Student: What makes this site chemically awkward for a nanobody?

Tutor: It mixes two demands. A small greasy patch at the end of a helix wants nonpolar partners, while the loop and strand beside it offer polar backbone and charged side chains. A binder has to satisfy both at once. The target is a DUF3303 domain-containing protein from Actinomycetes.

Student: Here are the starting sequences, with residues numbered straight along each chain.
Target: MKSLYMTTYRYREGLREDDLRDLTKRFLEVGTSEGVVSHYERLDGRGGYLITETDADSAKTYEVTLRYAPWMDFETVPITTLEDAFPVIQRVYG
Starting nanobody: DVQLQASGGGSVQAGGSLRLSCVASQNVSSLNPMGWYRQVPGSQRERVALIIGSYTDYAGSVEGRFTISRDNAKNSIYLQMNNLKPEDSAVYYCRAAQGGSYWGQGTQVTVSS

The two are predicted to dock like this:
Amino acid sequence: MKSLYMTTYRYREGLREDDLRDLTKRFLEVGTSEGVVSHYERLDGRGGYLITETDADSAKTYEVTLRYAPWMDFETVPITTLEDAFPVIQRVYG
Amino acid sequence: DVQLQASGGGSVQAGGSLRLSCVASQNVSSLNPMGWYRQVPGSQRERVALIIGSYTDYAGSVEGRFTISRDNAKNSIYLQMNNLKPEDSAVYYCRAAQGGSYWGQGTQVTVSS
């Protein structure tokens, strides 16, 4: 059964133009981990967001994290839709 | 892992057209970037076209003549090649990135004068 996650990534402080050029090349080579449903870049240039739908733990996800770690930090949380959440909310608090 | 199967190559006279297809084993809407590359014997593969979502980019030598597209329902990307020239003759490969590079088998395009 696949689960839904939201990952926030934030670019490290002090990145220079050459670092960002190298990051662009890394993305063209590596892409993202599997299961990406949505991918957004922040308009302030400080990072972005991924929504992924994937199976449980994956060594492949950790490998992708390491390939981008010099440029950015990651925070990943499990998420669900309001449509799936609301019946459970109603059962517990309704 | 992503499995890619390219097809649609063949022989055509200069000025002709061909359409290459690449079918993926995973949903192509989640494979970014994807692209088409070509290689002549003795040279490195060169990127011909790139697609990231709806963004496309082309090598200068093919811009205006080639169009990359994506069809999520058929799990495929395509390369429409118009006004073909003898210098377009090469083995064409589709590529996807998902935690690294995955390549399809090549399909030969031969353009006669």

Tutor: Take every structure and every effect on binding here as a computed prediction, not a measurement. In the starting model, the nanobody's Pro33 and Leu50 cover the target's Phe27 and Leu28, while its third loop, residues 95 to 101, hydrogen-bonds along the target's backbone from Leu28 to Thr32.

Student: The first mutant has glycine in place of Leu50, in the second loop. That leucine rests against the target's Leu28. What happens?

Tutor: Predicted affinity falls, so the start remains the running best. Gly50 has no steady contact with the target. The likely reason is that glycine has no side chain to cover a greasy neighbor.

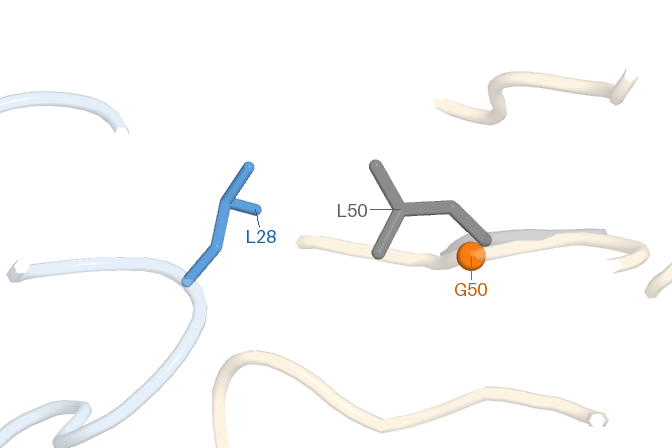
Glycine in place of the binder's Leu50 near the target's Leu28, with the old side chain gray, the new one orange and the target blue. These views use one predicted model apiece and draw its polar contacts as dashes; a bond that most other predictions lack is treated as absent in the text.

Student: Next, lysine in place of Asn32 in the first loop. The asparagine only grazes the target's Phe27, Gly31 and Thr32.

Tutor: Predicted affinity is about level, and the substitution is not kept. Lys32 also touches lightly, reaching Val36 and His39 as well. One weak set of contacts probably replaces another.

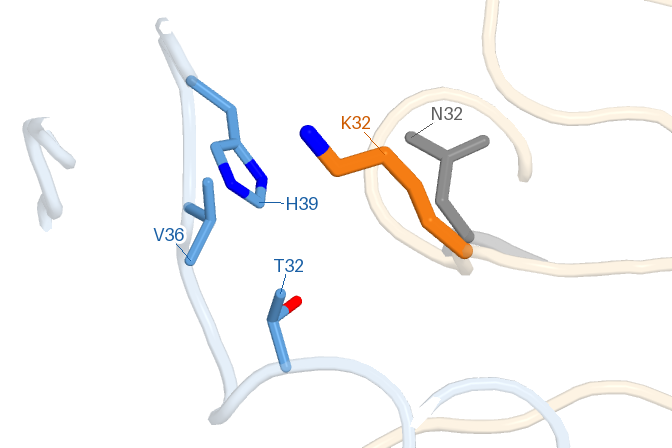
Lysine in place of the binder's Asn32, with the target's Thr32, Val36 and His39.

Student: Now a triple mutant: alanine in place of Gln26, Pro33 and Ser101. Gln26 brushes the target's Glu34, Pro33 covers Phe27 and Leu28, and Ser101's side chain hydrogen-bonds to the backbone of Glu29.

Tutor: Predicted affinity hardly moves, so the start stays. All three contacts fade or vanish, but the binder's Leu31 now meets His39, and its Asn32 hydrogen-bonds to the backbone of Thr32. Those gains may offset the losses; the set can't say what each alanine does alone.

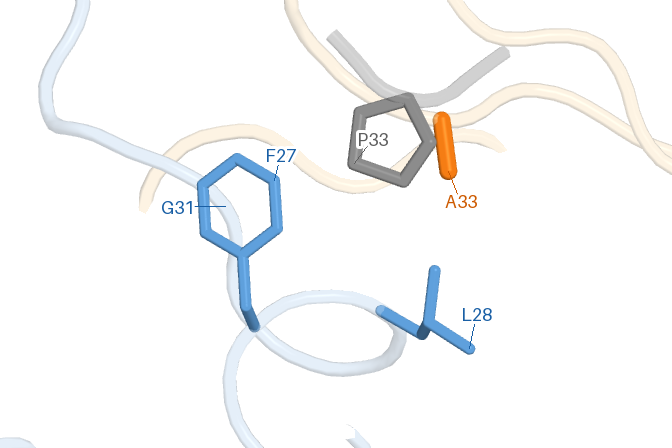
Alanine in place of the binder's Pro33, with the target's Phe27, Leu28 and Gly31.

Student: What about histidine in place of Arg95, at the start of the third loop? The arginine's side chain hydrogen-bonds to the backbone of the target's Leu28 and Glu29.

Tutor: Predicted affinity rises, and this mutant becomes the running best. His95 itself merely skims Leu28. The gains are in its neighbors: Ala97 now rests on Val30, and the backbones of Gln98 and Ser101 bond with those of Val30 and Glu29. Perhaps the smaller side chain lets the loop settle better, though that is an inference.

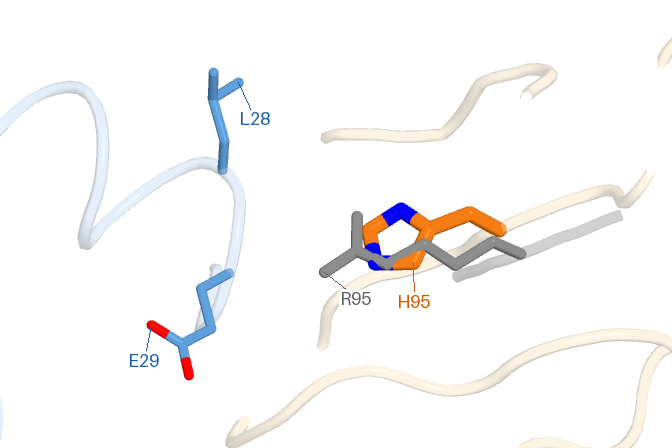
Histidine in place of the binder's Arg95, with the target's Leu28 and Glu29.

Student: With His95 in place, another triple: glutamine for Asn32, asparagine for Pro33 and leucine for Ala97. Before the change, Asn32 touches lightly, Pro33 covers Phe27 and Leu28, and Ala97 sits on Val30.

Tutor: Predicted affinity falls steeply, and the running best stands. Leu97 actually touches more of the target, reaching Leu28, Glu29 and Val30, but the backbone bonds of Gln98 and Ser101 disappear. Asn33 keeps only Phe27, and Gln32 has no steady contact. The bulkier leucine may push the loop out of place, but the three changes can't be separated.

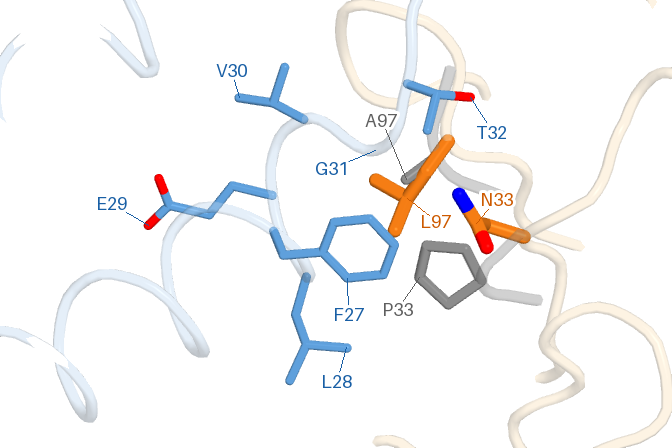
Leucine in place of the binder's Ala97 and asparagine in place of Pro33, with the target's residues from Phe27 to Thr32.

Student: Then alanine in place of Pro33, aspartate in place of Leu50 and glycine in place of Ala97, all in one mutant. The old residues cover Phe27, Leu28 and Val30 between them.

Tutor: Predicted affinity stays roughly where it was, so nothing is carried forward. Ala33 keeps Leu28, while Asp50 and Gly97 touch only faintly. Ser101 loses its bonds to Glu29, yet Leu31 gains Val36 and Ser38. Again, new contacts in the first loop may make up for losses elsewhere.

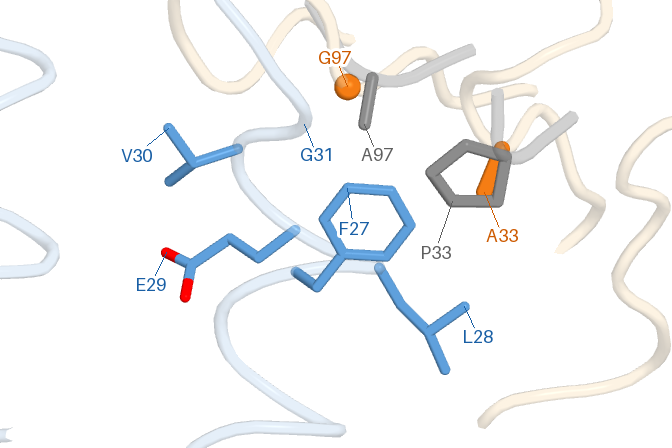
Glycine in place of the binder's Ala97 and alanine in place of Pro33, with the target's residues from Phe27 to Gly31.

Student: Next is arginine in place of Gly99. The glycine's backbone bonds with the backbones of the target's Val30 and Thr32.

Tutor: No clear change in predicted affinity, and the running best stands. The backbone bonds survive, and Arg99 adds salt bridges to Glu34 and Glu63. It also lies close to Lys60, whose matching positive charge may cancel some of the benefit.

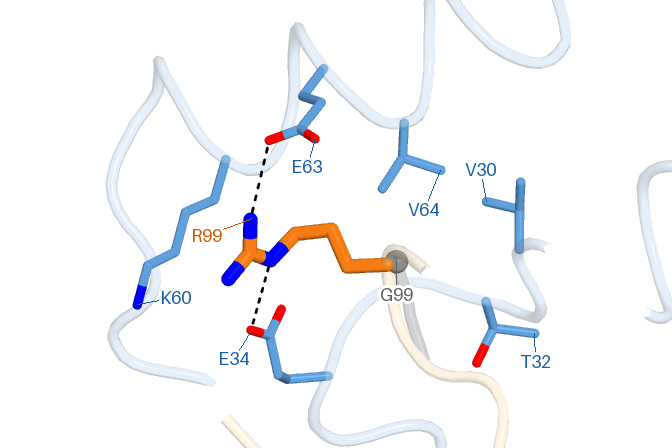
Arginine in place of the binder's Gly99, with the target's Val30, Thr32, Glu34, Lys60, Glu63 and Val64.

Student: And glycine in place of Ser101? The serine bonds to Glu29's backbone through both its own backbone and its side chain.

Tutor: Predicted affinity falls, so Ser101 stays. Gly101 keeps the backbone bond but has no side chain to make the other, and Gln98 loses its backbone bond with Val30. The missing hydroxyl is a plausible cause, although alanine here was tolerated alongside two other changes.

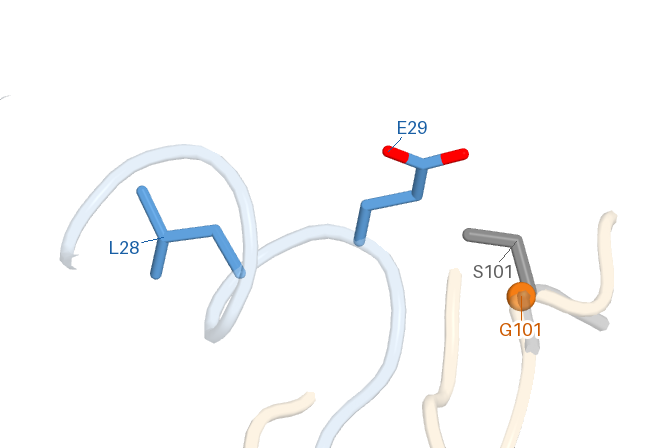
Glycine in place of the binder's Ser101, with the target's Leu28 and Glu29.

Student: Back to Leu50, which lies on the target's Leu28. This mutant has lysine there.

Tutor: Predicted affinity drops, and the leucine is retained. Lys50 still lies against Leu28, so contact alone doesn't explain the result. A likely reason is that a charged group is a poorer partner for a greasy one.

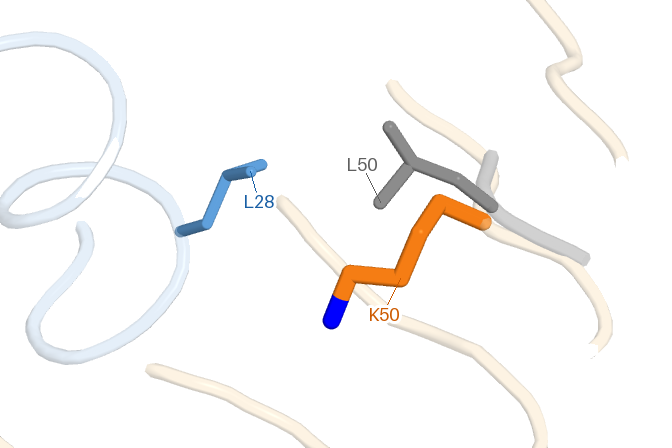
Lysine in place of the binder's Leu50, with the target's Leu28.

Student: What does aspartate do in place of Gly100, whose backbone bonds with that of Val30?

Tutor: Predicted affinity is essentially unchanged, and the glycine stays. Asp100 makes the same backbone bond, and its side chain adds no listed contact, which probably explains the neutral result.

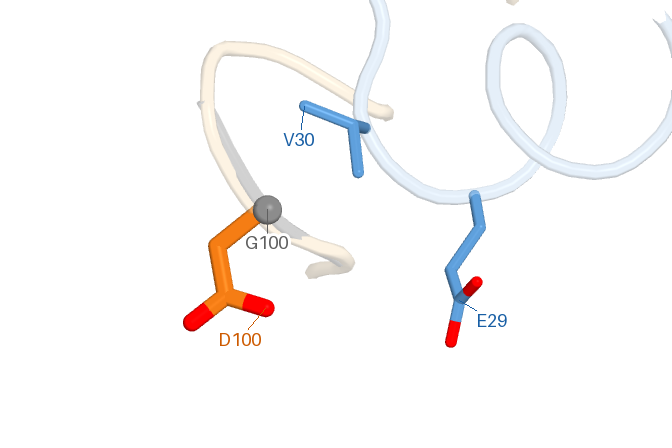
Aspartate in place of the binder's Gly100, with the target's Glu29 and Val30.

Student: Now a subtle one: valine in place of Leu31 in the first loop. In the running best, Leu31 has no steady contact.

Tutor: Predicted affinity rises, and Val31 is carried forward. It nestles against Val36, Ser38 and His39. Nearby, the side chain of Ser29 bonds to Val36's backbone, and that of Asn32 to Thr32's backbone. The shorter side chain may simply fit this strand better.

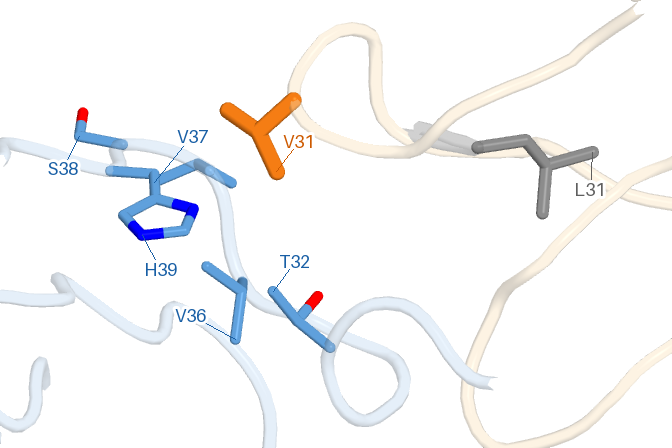
Valine in place of the binder's Leu31, the old binder laid onto the new pose, with the target's Thr32 and Val36 to His39.

Student: Next, glutamate in place of Asp57, a second-loop residue with no steady contact.

Tutor: Predicted affinity doesn't shift noticeably, so Asp57 remains. Glu57 has no steady contact either, and the charge is the same, so little change is reasonable.

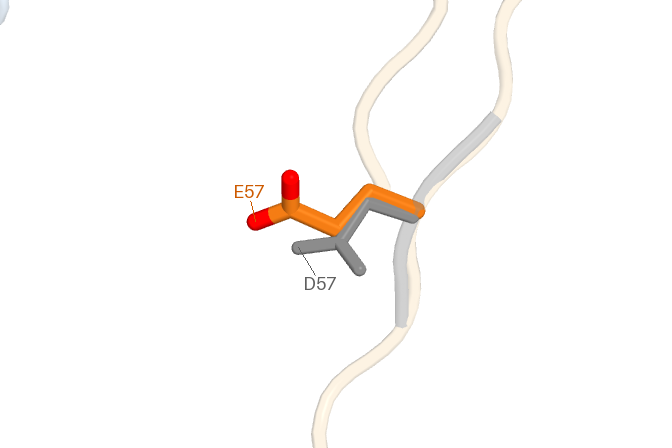
Glutamate in place of the binder's Asp57, with no target residue close enough to be drawn.

Student: Then three together: isoleucine for Ser30, glutamate for Asp57 and arginine for Gly99. Only Gly99 touches the target beforehand, through its backbone bonds.

Tutor: Predicted affinity rises, and all three are carried forward. Arg99 keeps the backbone bonds, bridges Glu34 and Glu63, and lies along Lys60 and Val64. Ile30 and Glu57 have no steady contact. Arg99 and Glu57 were each neutral alone, the arginine before Val31 was present, and Ile30 was never tried alone. So the credit belongs to the set.

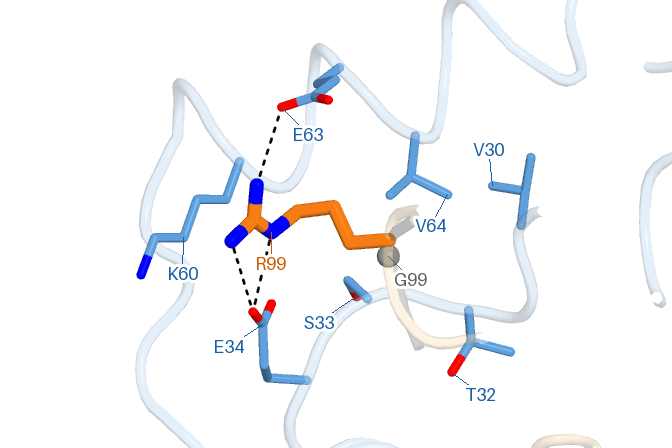
Arginine in place of the binder's Gly99, with the target's Val30, Thr32, Ser33, Glu34, Lys60, Glu63 and Val64.

Student: The next mutant has arginine in place of Ser29, leucine in place of Asn32 and leucine in place of Ile52. Ser29 bonds to Val36's backbone, Asn32 bonds with the target's Thr32 and its backbone, and Ile52 skims Phe27 and Leu28.

Tutor: Predicted affinity falls, so none is kept. Arg29 gains a salt bridge to Glu53, but Leu32 has no steady contact and Pro33 loses Leu28. Leucine can't replace asparagine's hydrogen bonds, which may account for part of the drop.

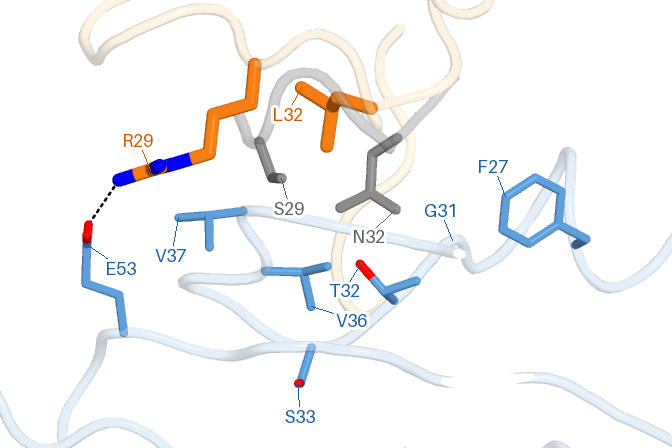
Leucine in place of the binder's Asn32 and arginine in place of Ser29, with target residues including Phe27, Thr32, Val36 and Glu53.

Student: Does arginine suit position 98? Gln98 bonds to Val30 through its backbone and rests on Glu34.

Tutor: Predicted affinity falls, and Gln98 stays. Arg98 keeps both contacts and adds a salt bridge to Glu34, but Arg99 loses some contact with Glu63 and Asn32 some with Gly31. Two neighboring positive charges may disturb each other.

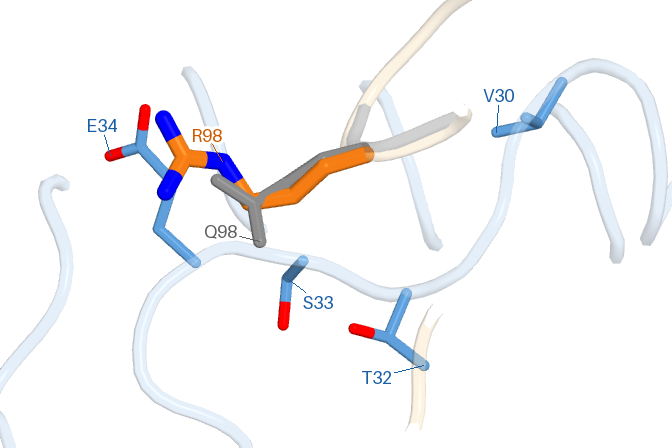
Arginine in place of the binder's Gln98, with the target's Val30, Thr32, Ser33 and Glu34.

Student: Another triple: leucine for Ile30, isoleucine for Asn32 and tyrosine for Leu50. Ile30 touches nothing steadily, Asn32 bonds with Thr32, and Leu50 covers Leu28.

Tutor: Predicted affinity falls, leaving the running best in place. Tyr50 still covers Leu28, but Ile32 only skims Thr32, and Val31 loses Ser38. The lost polar contacts at position 32 are a likely factor, not an isolated cause.

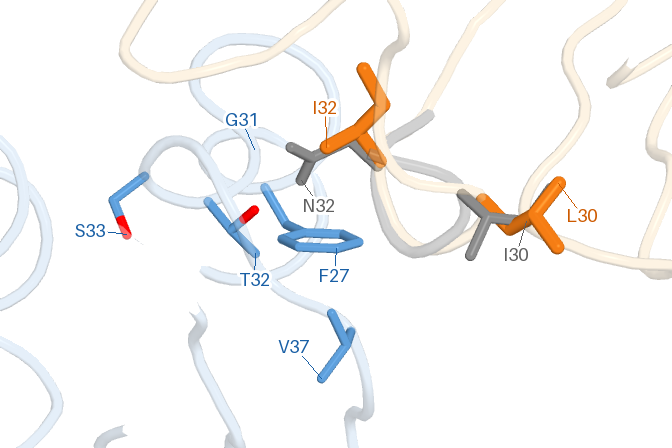
Isoleucine in place of the binder's Asn32 and leucine in place of Ile30, with the target's Phe27, Gly31, Thr32, Ser33 and Val37.

Student: And lysine in place of Ile52, which lightly touches Phe27 and Leu28?

Tutor: Predicted affinity falls, and Ile52 is retained. Lys52 lies more firmly on Phe27, while Val31 loses Ser38. A charge probably sits poorly beside this greasy patch.

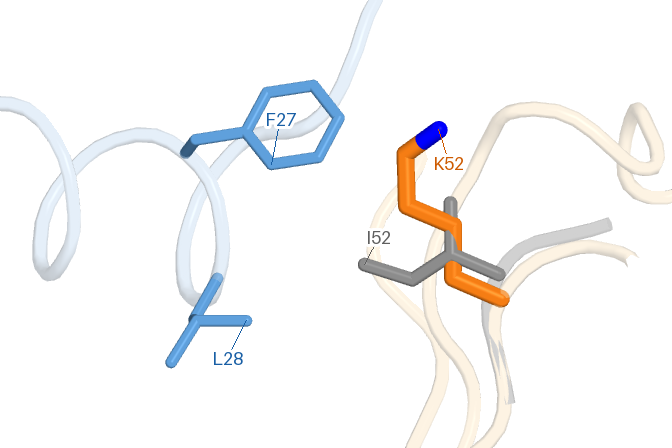
Lysine in place of the binder's Ile52, with the target's Phe27 and Leu28.

Student: So which design finishes as the best?

Tutor: The mutant with Ile30, Val31, Glu57, His95 and Arg99. Its predicted affinity is far above the start's, and its modelled interface is confident, though real binding is untested.
Best design: DVQLQASGGGSVQAGGSLRLSCVASQNVSIVNPMGWYRQVPGSQRERVALIIGSYTEYAGSVEGRFTISRDNAKNSIYLQMNNLKPEDSAVYYCHAAQRGSYWGQGTQVTVSS

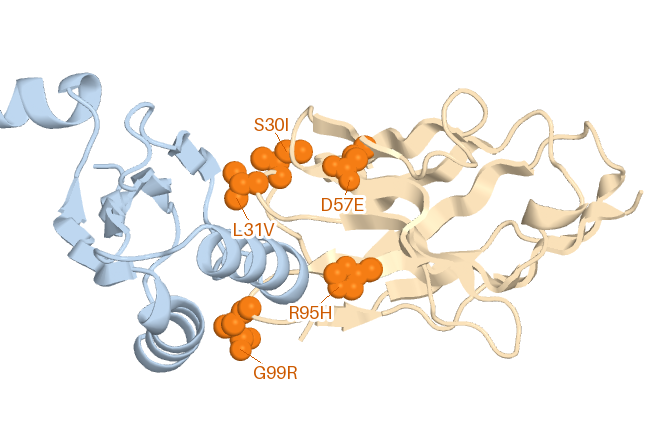
The whole final complex, target pale blue and binder pale orange, with the side chains that differ from the start as orange spheres.

Student: What, then, does this target want from a binder?

Tutor: The predictions favor a nonpolar side chain at position 50, facing the target's Leu28. Leucine beats glycine and lysine there, although aspartate passed within a neutral set. They also favor uncharged Ile52 over lysine near Phe27, and compact Val31 against Val36, Ser38 and His39.

At position 32, a small polar asparagine looks best once Val31 is in place. Greasy replacements appear only in losing sets, while lysine was neutral earlier. Pro33 covers Phe27 and Leu28, but alanine is tolerated in company.

In the third loop, the backbone bonds to Glu29, Val30 and Thr32 matter most. His95 is favored over arginine, and a small residue at 97 looks prudent, since leucine appears only in the steepest loss. Ser101 is safer than glycine. Position 100 tolerates aspartate. Arg99 suits Glu34 and Glu63, but its benefit is shown only as part of a set, and a second arginine at 98 is best avoided.

The broad lesson is to protect the loop's backbone bonds first. An added salt bridge or a larger contact doesn't guarantee a better prediction.